# Minibinder mutations against 7-cyano-7-deazaguanine synthase

The target was 7-cyano-7-deazaguanine synthase from the DPANN group.

Target sequence: MKKKSLILFSGGIDSYVAMALEKQSGAECVSLSFEYAGQPDQEIRAIREISAIERVPNYIVRHPVIIGAKYGEKPVQFIPDNLVYYSMAIAFSRNNKISRIIGGQNKDDSVHATDAKNMFYEGLNKIIVNNYPDSVLEIVQPLLNMTKLEVVEKGLELNLPLELTWSCQNSGHKPCIFCSNCRSREEISKKLGVNL

Starting minibinder: VKLPAGAKKSDNPRQFTFDMLVLRAQVLRDNPDGDDDDLYDALVKAIVDGYKANGLDDITDDKIDRILEWLKDNRDRLIRFLRDYDELR

Predicted structure:
Amino acid sequence: MKKKSLILFSGGIDSYVAMALEKQSGAECVSLSFEYAGQPDQEIRAIREISAIERVPNYIVRHPVIIGAKYGEKPVQFIPDNLVYYSMAIAFSRNNKISRIIGGQNKDDSVHATDAKNMFYEGLNKIIVNNYPDSVLEIVQPLLNMTKLEVVEKGLELNLPLELTWSCQNSGHKPCIFCSNCRSREEISKKLGVNL
Amino acid sequence: VKLPAGAKKSDNPRQFTFDMLVLRAQVLRDNPDGDDDDLYDALVKAIVDGYKANGLDDITDDKIDRILEWLKDNRDRLIRFLRDYDELR
């Protein structure tokens, strides 16, 4: 039975490498992306362009906004984490005969974020089994044992056009160079002797 | 990235990172009587100094020039960020 997989796809390097690895396994892939306020236009471009090149259908879920908060008041923080995103991915998957949800979290992410650790995903998979015992759905993290450097090396080994991806957080026509994502991308470029 | 998308933390169409909010606070505190040019110049200096201080070994004049070009291309947006970020509160 050929697996049908949902790629959580951001237009960044990690999610692209995760998509490519899942395609290499022979899975039929579709992708799910989240639209949110302030999303960089270049991220949207990367999502659309890479999905077209890879021939992976892409679906968009609009990120909810806070309703009822008065503009100009102290900000009420609503920063969705992986619990929110994976809950929506589970719902999408159950309605579309998807058996695998593919995340793009890597080993370095798991050091810094509780919702990127293996135990978090094991917990979600237990909830799936308990709530949907007839489902053959699981969350899979193909990059979880790989550092960011190893993820980029894999992408280059697979000849992925990584220049099409977008990392910058400060939104603009070009990367800002100085944000943490731009700095990480540059550090990796330097270590690998490539121009990402 | 924490989320596959590297989740963005702003609902402002001129979104900036939390690190930029910290720099904004420092710039405003250090320049209480600054006009737009004073505040912009201080922000530019803080960004460039921070970039150099967190140093990649090969910080070049070209990379600094590209950062300065980006900041120049976004000057009006940055001035609004400095002056008006809180007006929606």

All structures and effects on affinity were computational predictions, and none was measured experimentally.

## 1. Candidate 1

Relative to the starting binder, p.Ala5Glu/p.Thr17Ser was expected to enhance affinity. Loop residue Thr17 had rested against target Gln169. In a shifted binding position, the smaller Ser17 kept that contact and added a backbone hydrogen bond to target Asn170, while binder Leu21 reached target Ile67. Loop position 5 had no stable contact in either form, so Ser17 was the likelier, though unproven, contributor. This candidate became the current lead.

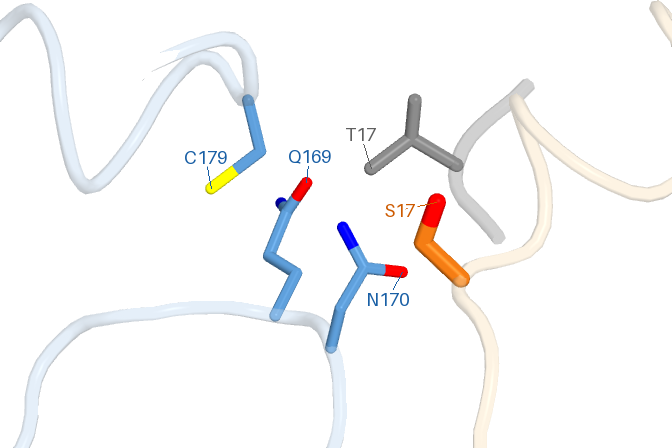
p.Thr17Ser near target Gln169 and Asn170, with the old side chain gray, the new one orange and target residues blue. Dashes in these pictures mark polar contacts in a single prediction; the text counts only contacts that most of the models share.

## 2. Candidate 2

A large reduction in affinity was expected for p.Arg29Tyr/p.Asp58Thr/p.Trp70His, and no reliable complex was obtained. In helix 3, Trp70 had lain against target Asn170, Lys174, Cys176 and Phe178 and hydrogen-bonded to the Lys174 backbone. The smaller, more polar histidine may have covered this patch poorly. However, Arg29 in helix 1 had contacted target Gly72 and loop residue Asp58 had grazed target Lys190, so the cause was unresolved.

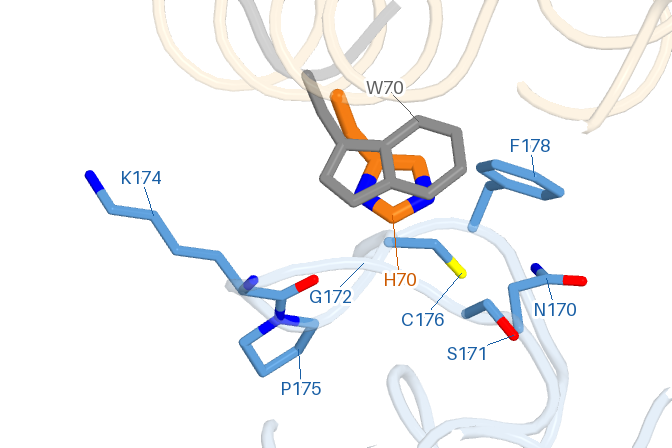
p.Trp70His with target Asn170, Lys174, Cys176 and Phe178.

## 3. Candidate 3

The combination p.Arg14Gly/p.Gln15Arg/p.Trp70Tyr was expected to enhance affinity. Loop residue Gln15 had hydrogen-bonded to target Asp41 and Ser171. Arg15 kept the Ser171 bonds, lay along target Tyr36, Pro40 and Gln169, formed a salt bridge with Glu43, and hydrogen-bonded to Tyr36 and the backbones of Gly38, Cys168 and Gln169. Its long chain and charged tip appeared well suited to this acidic, carbonyl-rich site. Neighboring position 14 remained marginal.

Tyr70 retained target Cys176 and Phe178 but bonded to the Ser171 backbone instead of that of Lys174. As the binder shifted, its Arg77 lost a bond to Ser171, its Glu69 paired with Lys174 and its Tyr85 met target Ile67. All three mutations were carried into the current lead.

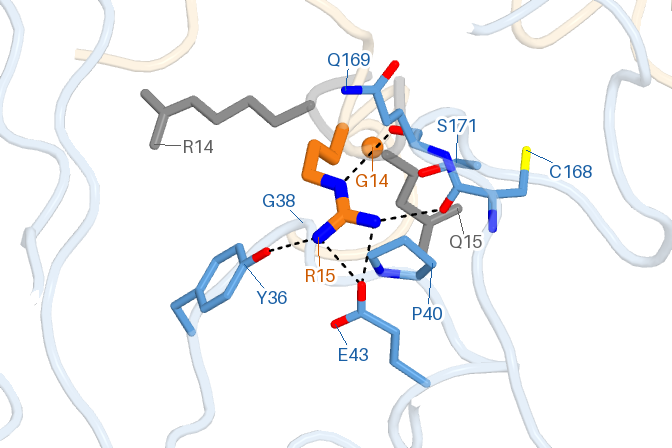
p.Arg14Gly/p.Gln15Arg with target Tyr36, Gly38, Pro40, Glu43, Cys168, Gln169 and Ser171.

## 4. Candidate 4

With p.Tyr51His/p.Tyr70Glu, affinity was expected to fall sharply, and the complex could not be modelled reliably. Tyr51 in helix 2 and Tyr70 in helix 3 had both touched target Phe178, with Tyr51 also contacting Arg183. A smaller polar ring and a carboxylate would plausibly make a poor cover for this hydrophobic residue.

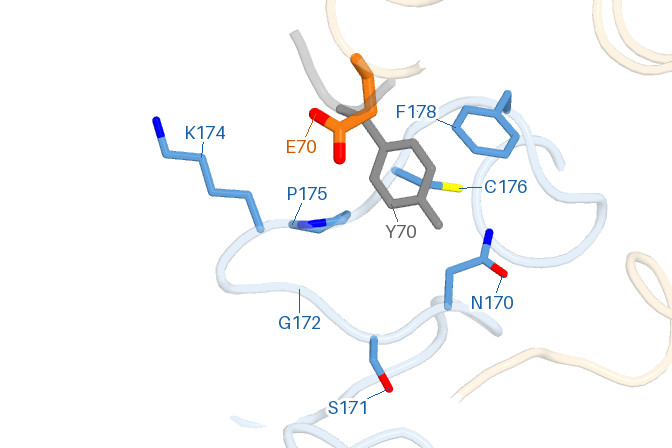
p.Tyr70Glu with target Ser171, Cys176 and Phe178.

## 5. Candidate 5

Introducing p.Arg15Gln/p.Asp86Phe/p.Arg89Gln was expected to reduce affinity. Gln15 kept backbone bonds to target Gly38 and Ser171 but lost the Glu43 salt bridge and the contacts with Tyr36, Pro40, Cys168 and Gln169, consistent with a shorter, neutral side chain. In the binder's terminal loop, Phe86 gained a backbone bond to target Ala69, position 89 stayed peripheral, and Tyr85 left target Ile67. The lead was retained.

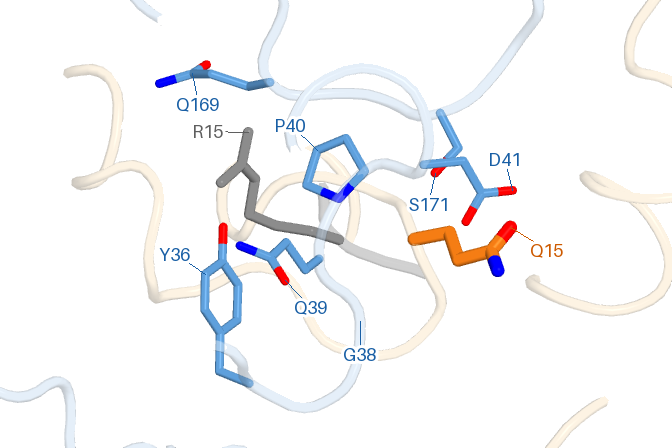
p.Arg15Gln with target Tyr36, Gly38, Pro40, Gln169 and Ser171.

## 6. Candidate 6

Reduced affinity was expected for p.Arg15Gln/p.Tyr70Trp/p.Tyr85Phe. Gln15 held only target Gly38 and Ser171. Trp70 regained its earlier contacts, binder Glu69 lost its salt bridge to target Lys174, and Phe85 moved from target Ile67 to Ala69 and Lys70. The loss of Arg15, shared with candidate 5, suggested that arginine mattered, although neither candidate isolated it.

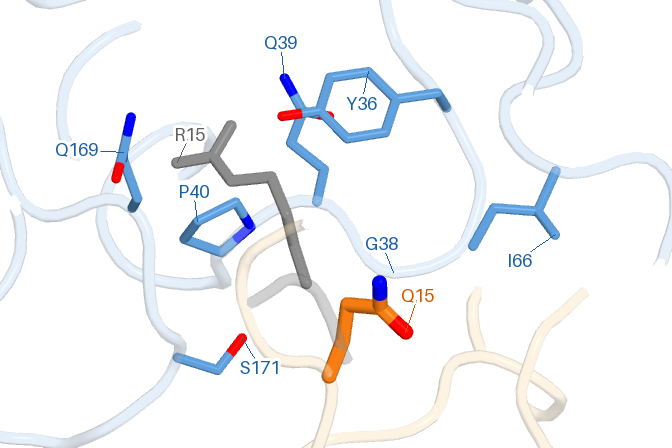
p.Arg15Gln with target Tyr36, Gly38, Pro40 and Ser171.

## 7. Candidate 7

The pair p.Arg15Val/p.Leu21Tyr was expected to reduce affinity greatly. Val15 kept only backbone bonds to target Ser171; a short, nonpolar side chain presumably could not replace arginine's reach toward Glu43. In helix 1, Leu21 had only brushed target Gln77, and Tyr21 found no stable partner. The binder also shifted, separating its Tyr85 from target Ile67.

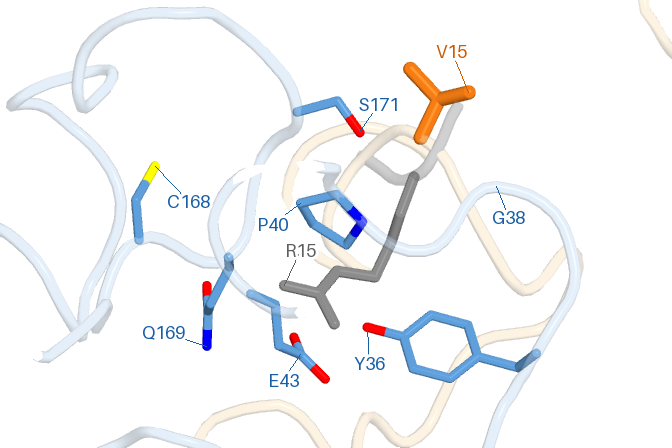
p.Arg15Val with target Tyr36, Glu43, Cys168, Gln169 and Ser171.

## 8. Candidate 8

Affinity was expected to decrease with p.Phe16Glu/p.Lys63Leu. Loop residue Phe16 had leaned on target Asn170, which Glu16 scarcely reached. In helix 3, Leu63 still touched target Glu186 but could not form the salt bridge made by lysine. Binder Arg15 also lost its bonds to target Tyr36 and Glu43, suggesting that Phe16 helped position the loop.

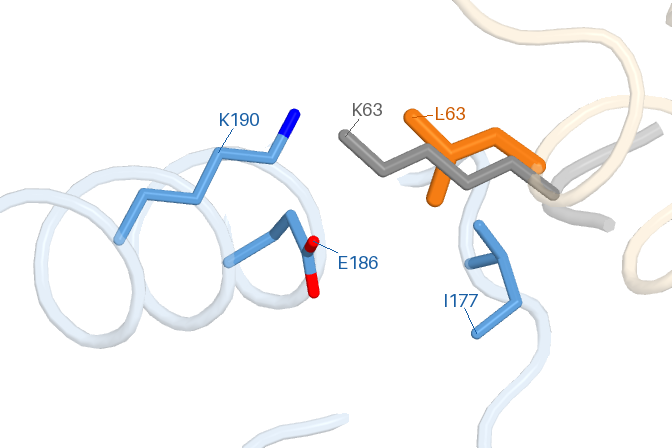
p.Lys63Leu with target Ile177, Glu186 and Lys190.

## 9. Candidate 9

For p.Gly55Trp/p.Leu88Val, affinity was expected to remain essentially unchanged. Both sites lay in loops: position 55 had no lasting target contact before or after, and position 88 only grazed target Ile67 with either side chain. This peripheral placement probably explained the tolerance. Neither mutation was carried forward.

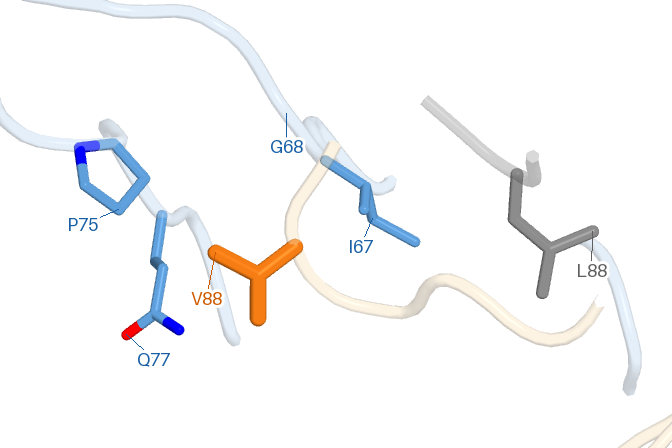
p.Leu88Val near target Ile67 and Gln77, with the old binder overlaid on the new pose.

## 10. Candidate 10

The mutations p.Leu21Glu/p.Tyr51Phe/p.Asp86Ala were expected to reduce affinity severely and yielded no dependable complex. Leu21 and Asp86 had made only glancing contacts with target Gln77 and Ala69, respectively, whereas Tyr51 had adjoined Phe178 and Arg183. Removing its hydroxyl may have mattered, as may adding a charge to helix 1, but the contacts did not settle this.

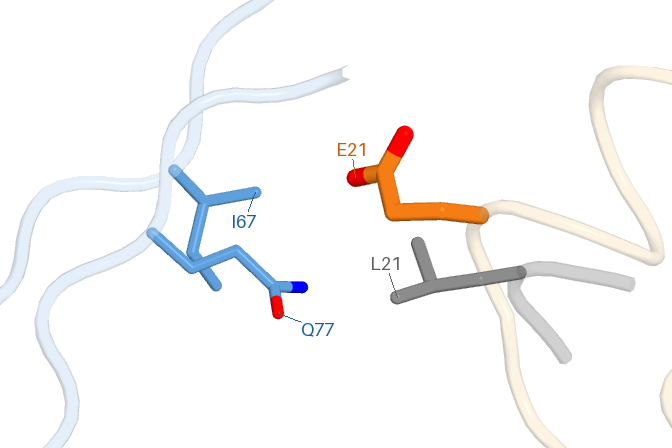
p.Leu21Glu near target Ile67 and Gln77, with the variant overlaid on the earlier design's pose.

## 11. Candidate 11

A steep drop in affinity was expected from p.Met20Ala/p.Tyr51Phe/p.Asn74Ser, for which no binding mode was credible. Met20 in helix 1 and Tyr51 had both bordered target Phe178, and alanine probably left a gap there. Asn74 in helix 3 had only skimmed target Ser171 and Gly172. Phe51 recurred from candidate 10, again without being isolated.

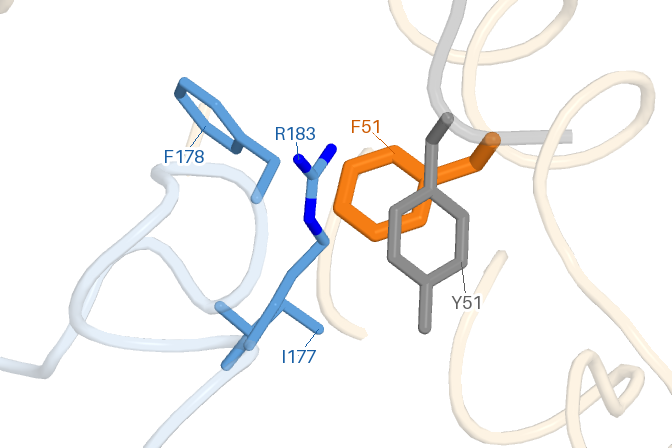
p.Tyr51Phe with target Ile177, Phe178 and Arg183.

## 12. Candidate 12

The substitutions p.Ile47Leu/p.Arg66Glu were expected to reduce affinity markedly. Leu47 in helix 2 still touched target Phe178, and Glu66 in helix 3 still touched target Ile177, so the contacts did not explain the result. Altered branching against Phe178, or charge reversal facing a site containing target Glu186 and Glu187, was a possible cause.

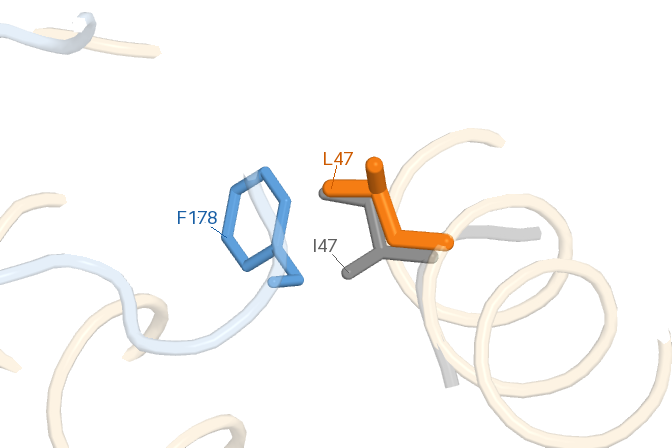
p.Ile47Leu with target Phe178.

## 13. Candidate 13

With p.Asp58Tyr/p.Tyr70Phe, a large loss of affinity was expected. Tyr58 lay against target Glu187 and Lys190 but gave up aspartate's salt bridge to Lys190. Phe70 retained target Cys176 and Phe178 and added Pro175, but had no hydroxyl to bond to the Ser171 backbone. Binder Arg15 also lost its bonds to target Cys168 and Gln169. The added nonpolar contacts apparently did not offset these polar losses.

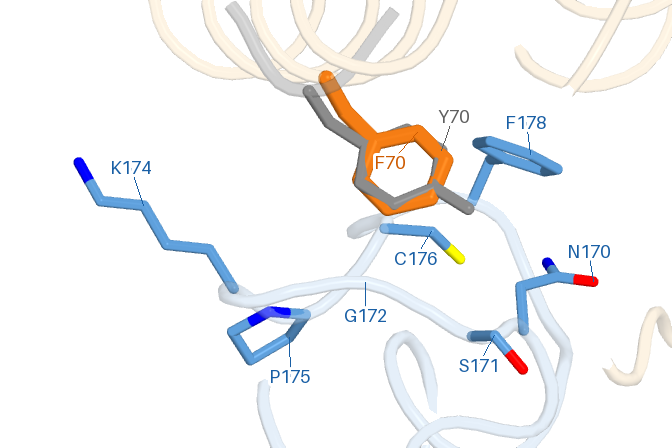
p.Tyr70Phe with target Ser171, Pro175, Cys176 and Phe178.

## 14. Candidate 14

The set p.Leu21Asn/p.Arg66Tyr/p.Tyr70Trp was expected to reduce affinity. The binder adopted a different orientation, in which Asn21 had no persistent contact. Tyr66 kept target Ile177, reached Lys174 and hydrogen-bonded to the Pro175 backbone, while Trp70 bonded to the Lys174 backbone rather than that of Ser171. These local gains did not account for the decline, which may have reflected the reorientation.

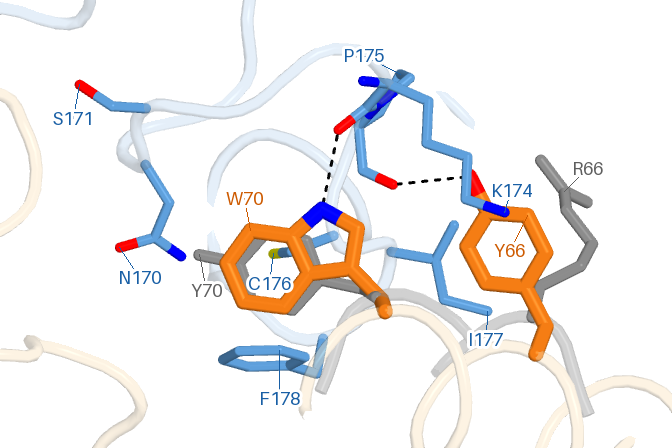
p.Arg66Tyr/p.Tyr70Trp with target Asn170, Lys174, Pro175, Ile177 and Phe178.

## 15. Candidate 15

Lower affinity was expected for p.Phe16Val/p.Lys63Arg. Val16 made only slight contact with target Gln169 and Asn170. Arg63 preserved the salt bridge to target Glu186 but brought its positive charge close to Lys190. Binder Arg15 lost its bonds to target Cys168 and Gln169, so, as in candidate 8, replacing Phe16 coincided with disruption of its neighbor.

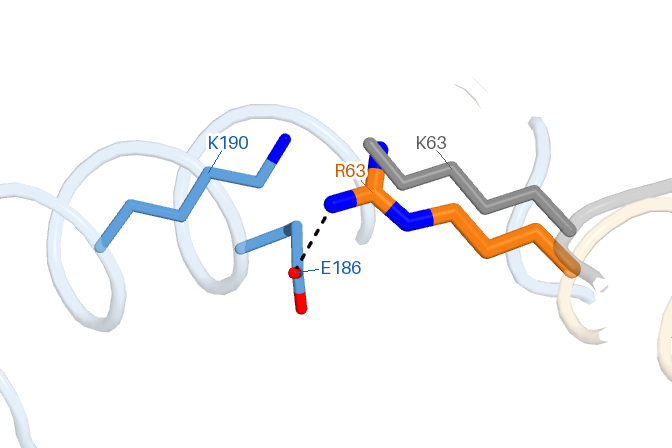
p.Lys63Arg with target Glu186 and Lys190.

## 16. Candidate 16

The pair p.Ile47Met/p.Tyr70Phe was expected to reduce affinity greatly, and the binder could not be placed with confidence. Both original residues had touched target Phe178. The flexible methionine may have fitted less well than isoleucine, while Phe70 again lacked the hydroxyl for bonding to target Ser171. Their separate effects were unresolved.

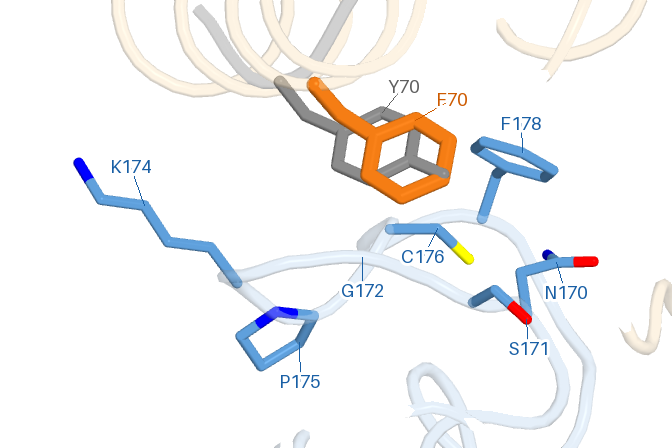
p.Tyr70Phe with target Ser171, Cys176 and Phe178.

## Final design and target preferences

Candidate 3 was the best design overall. It carried p.Ala5Glu/p.Arg14Gly/p.Gln15Arg/p.Thr17Ser/p.Trp70Tyr, had a confidently modelled interface, and was expected to have much greater affinity than the starting binder.

Final sequence: VKLPEGAKKSDNPGRFSFDMLVLRAQVLRDNPDGDDDDLYDALVKAIVDGYKANGLDDITDDKIDRILEYLKDNRDRLIRFLRDYDELR

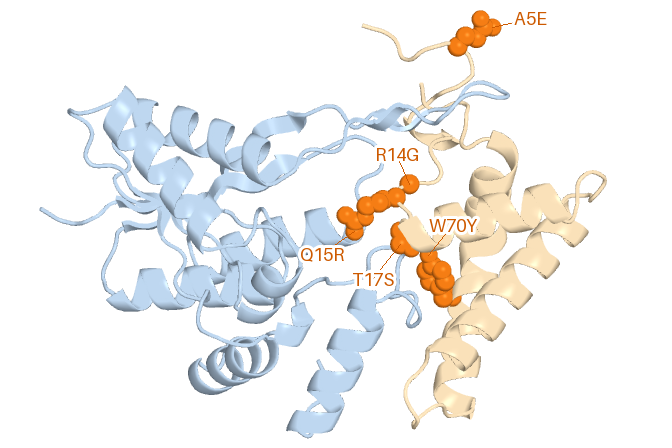
The final complex, with the target pale blue, the binder pale orange and the side chains that differ from the start as orange spheres.

Because mutations were always combined, preferences at individual positions remained inferences. The predictions favored a long, positively charged arginine at binder position 15, reaching target Glu43, Tyr36 and nearby backbone groups, followed by aromatic Phe16 and small Ser17 against target Gln169 and Asn170. They also favored a close hydrophobic cover for target Phe178, built from binder Met20, Ile47, Tyr51, Ile67 and Tyr70. At position 70, tyrosine combined a ring with a hydrogen bond to the target Ser171 backbone; tryptophan still supported a complex, whereas every candidate with histidine, glutamate or phenylalanine there fared far worse.

At the rim, the predictions favored complementary charges: binder Asp58 with target Lys190, binder Lys63 with target Glu186, and binder Glu69 with target Lys174, with binder Arg66 kept beside target Ile177. Binder positions 55 and 88 appeared tolerant. The changes to avoid, on these predictions, were replacing Arg15 or Phe16, disturbing the side chains around target Phe178 even conservatively, and trading salt bridges or hydrogen bonds for nonpolar bulk.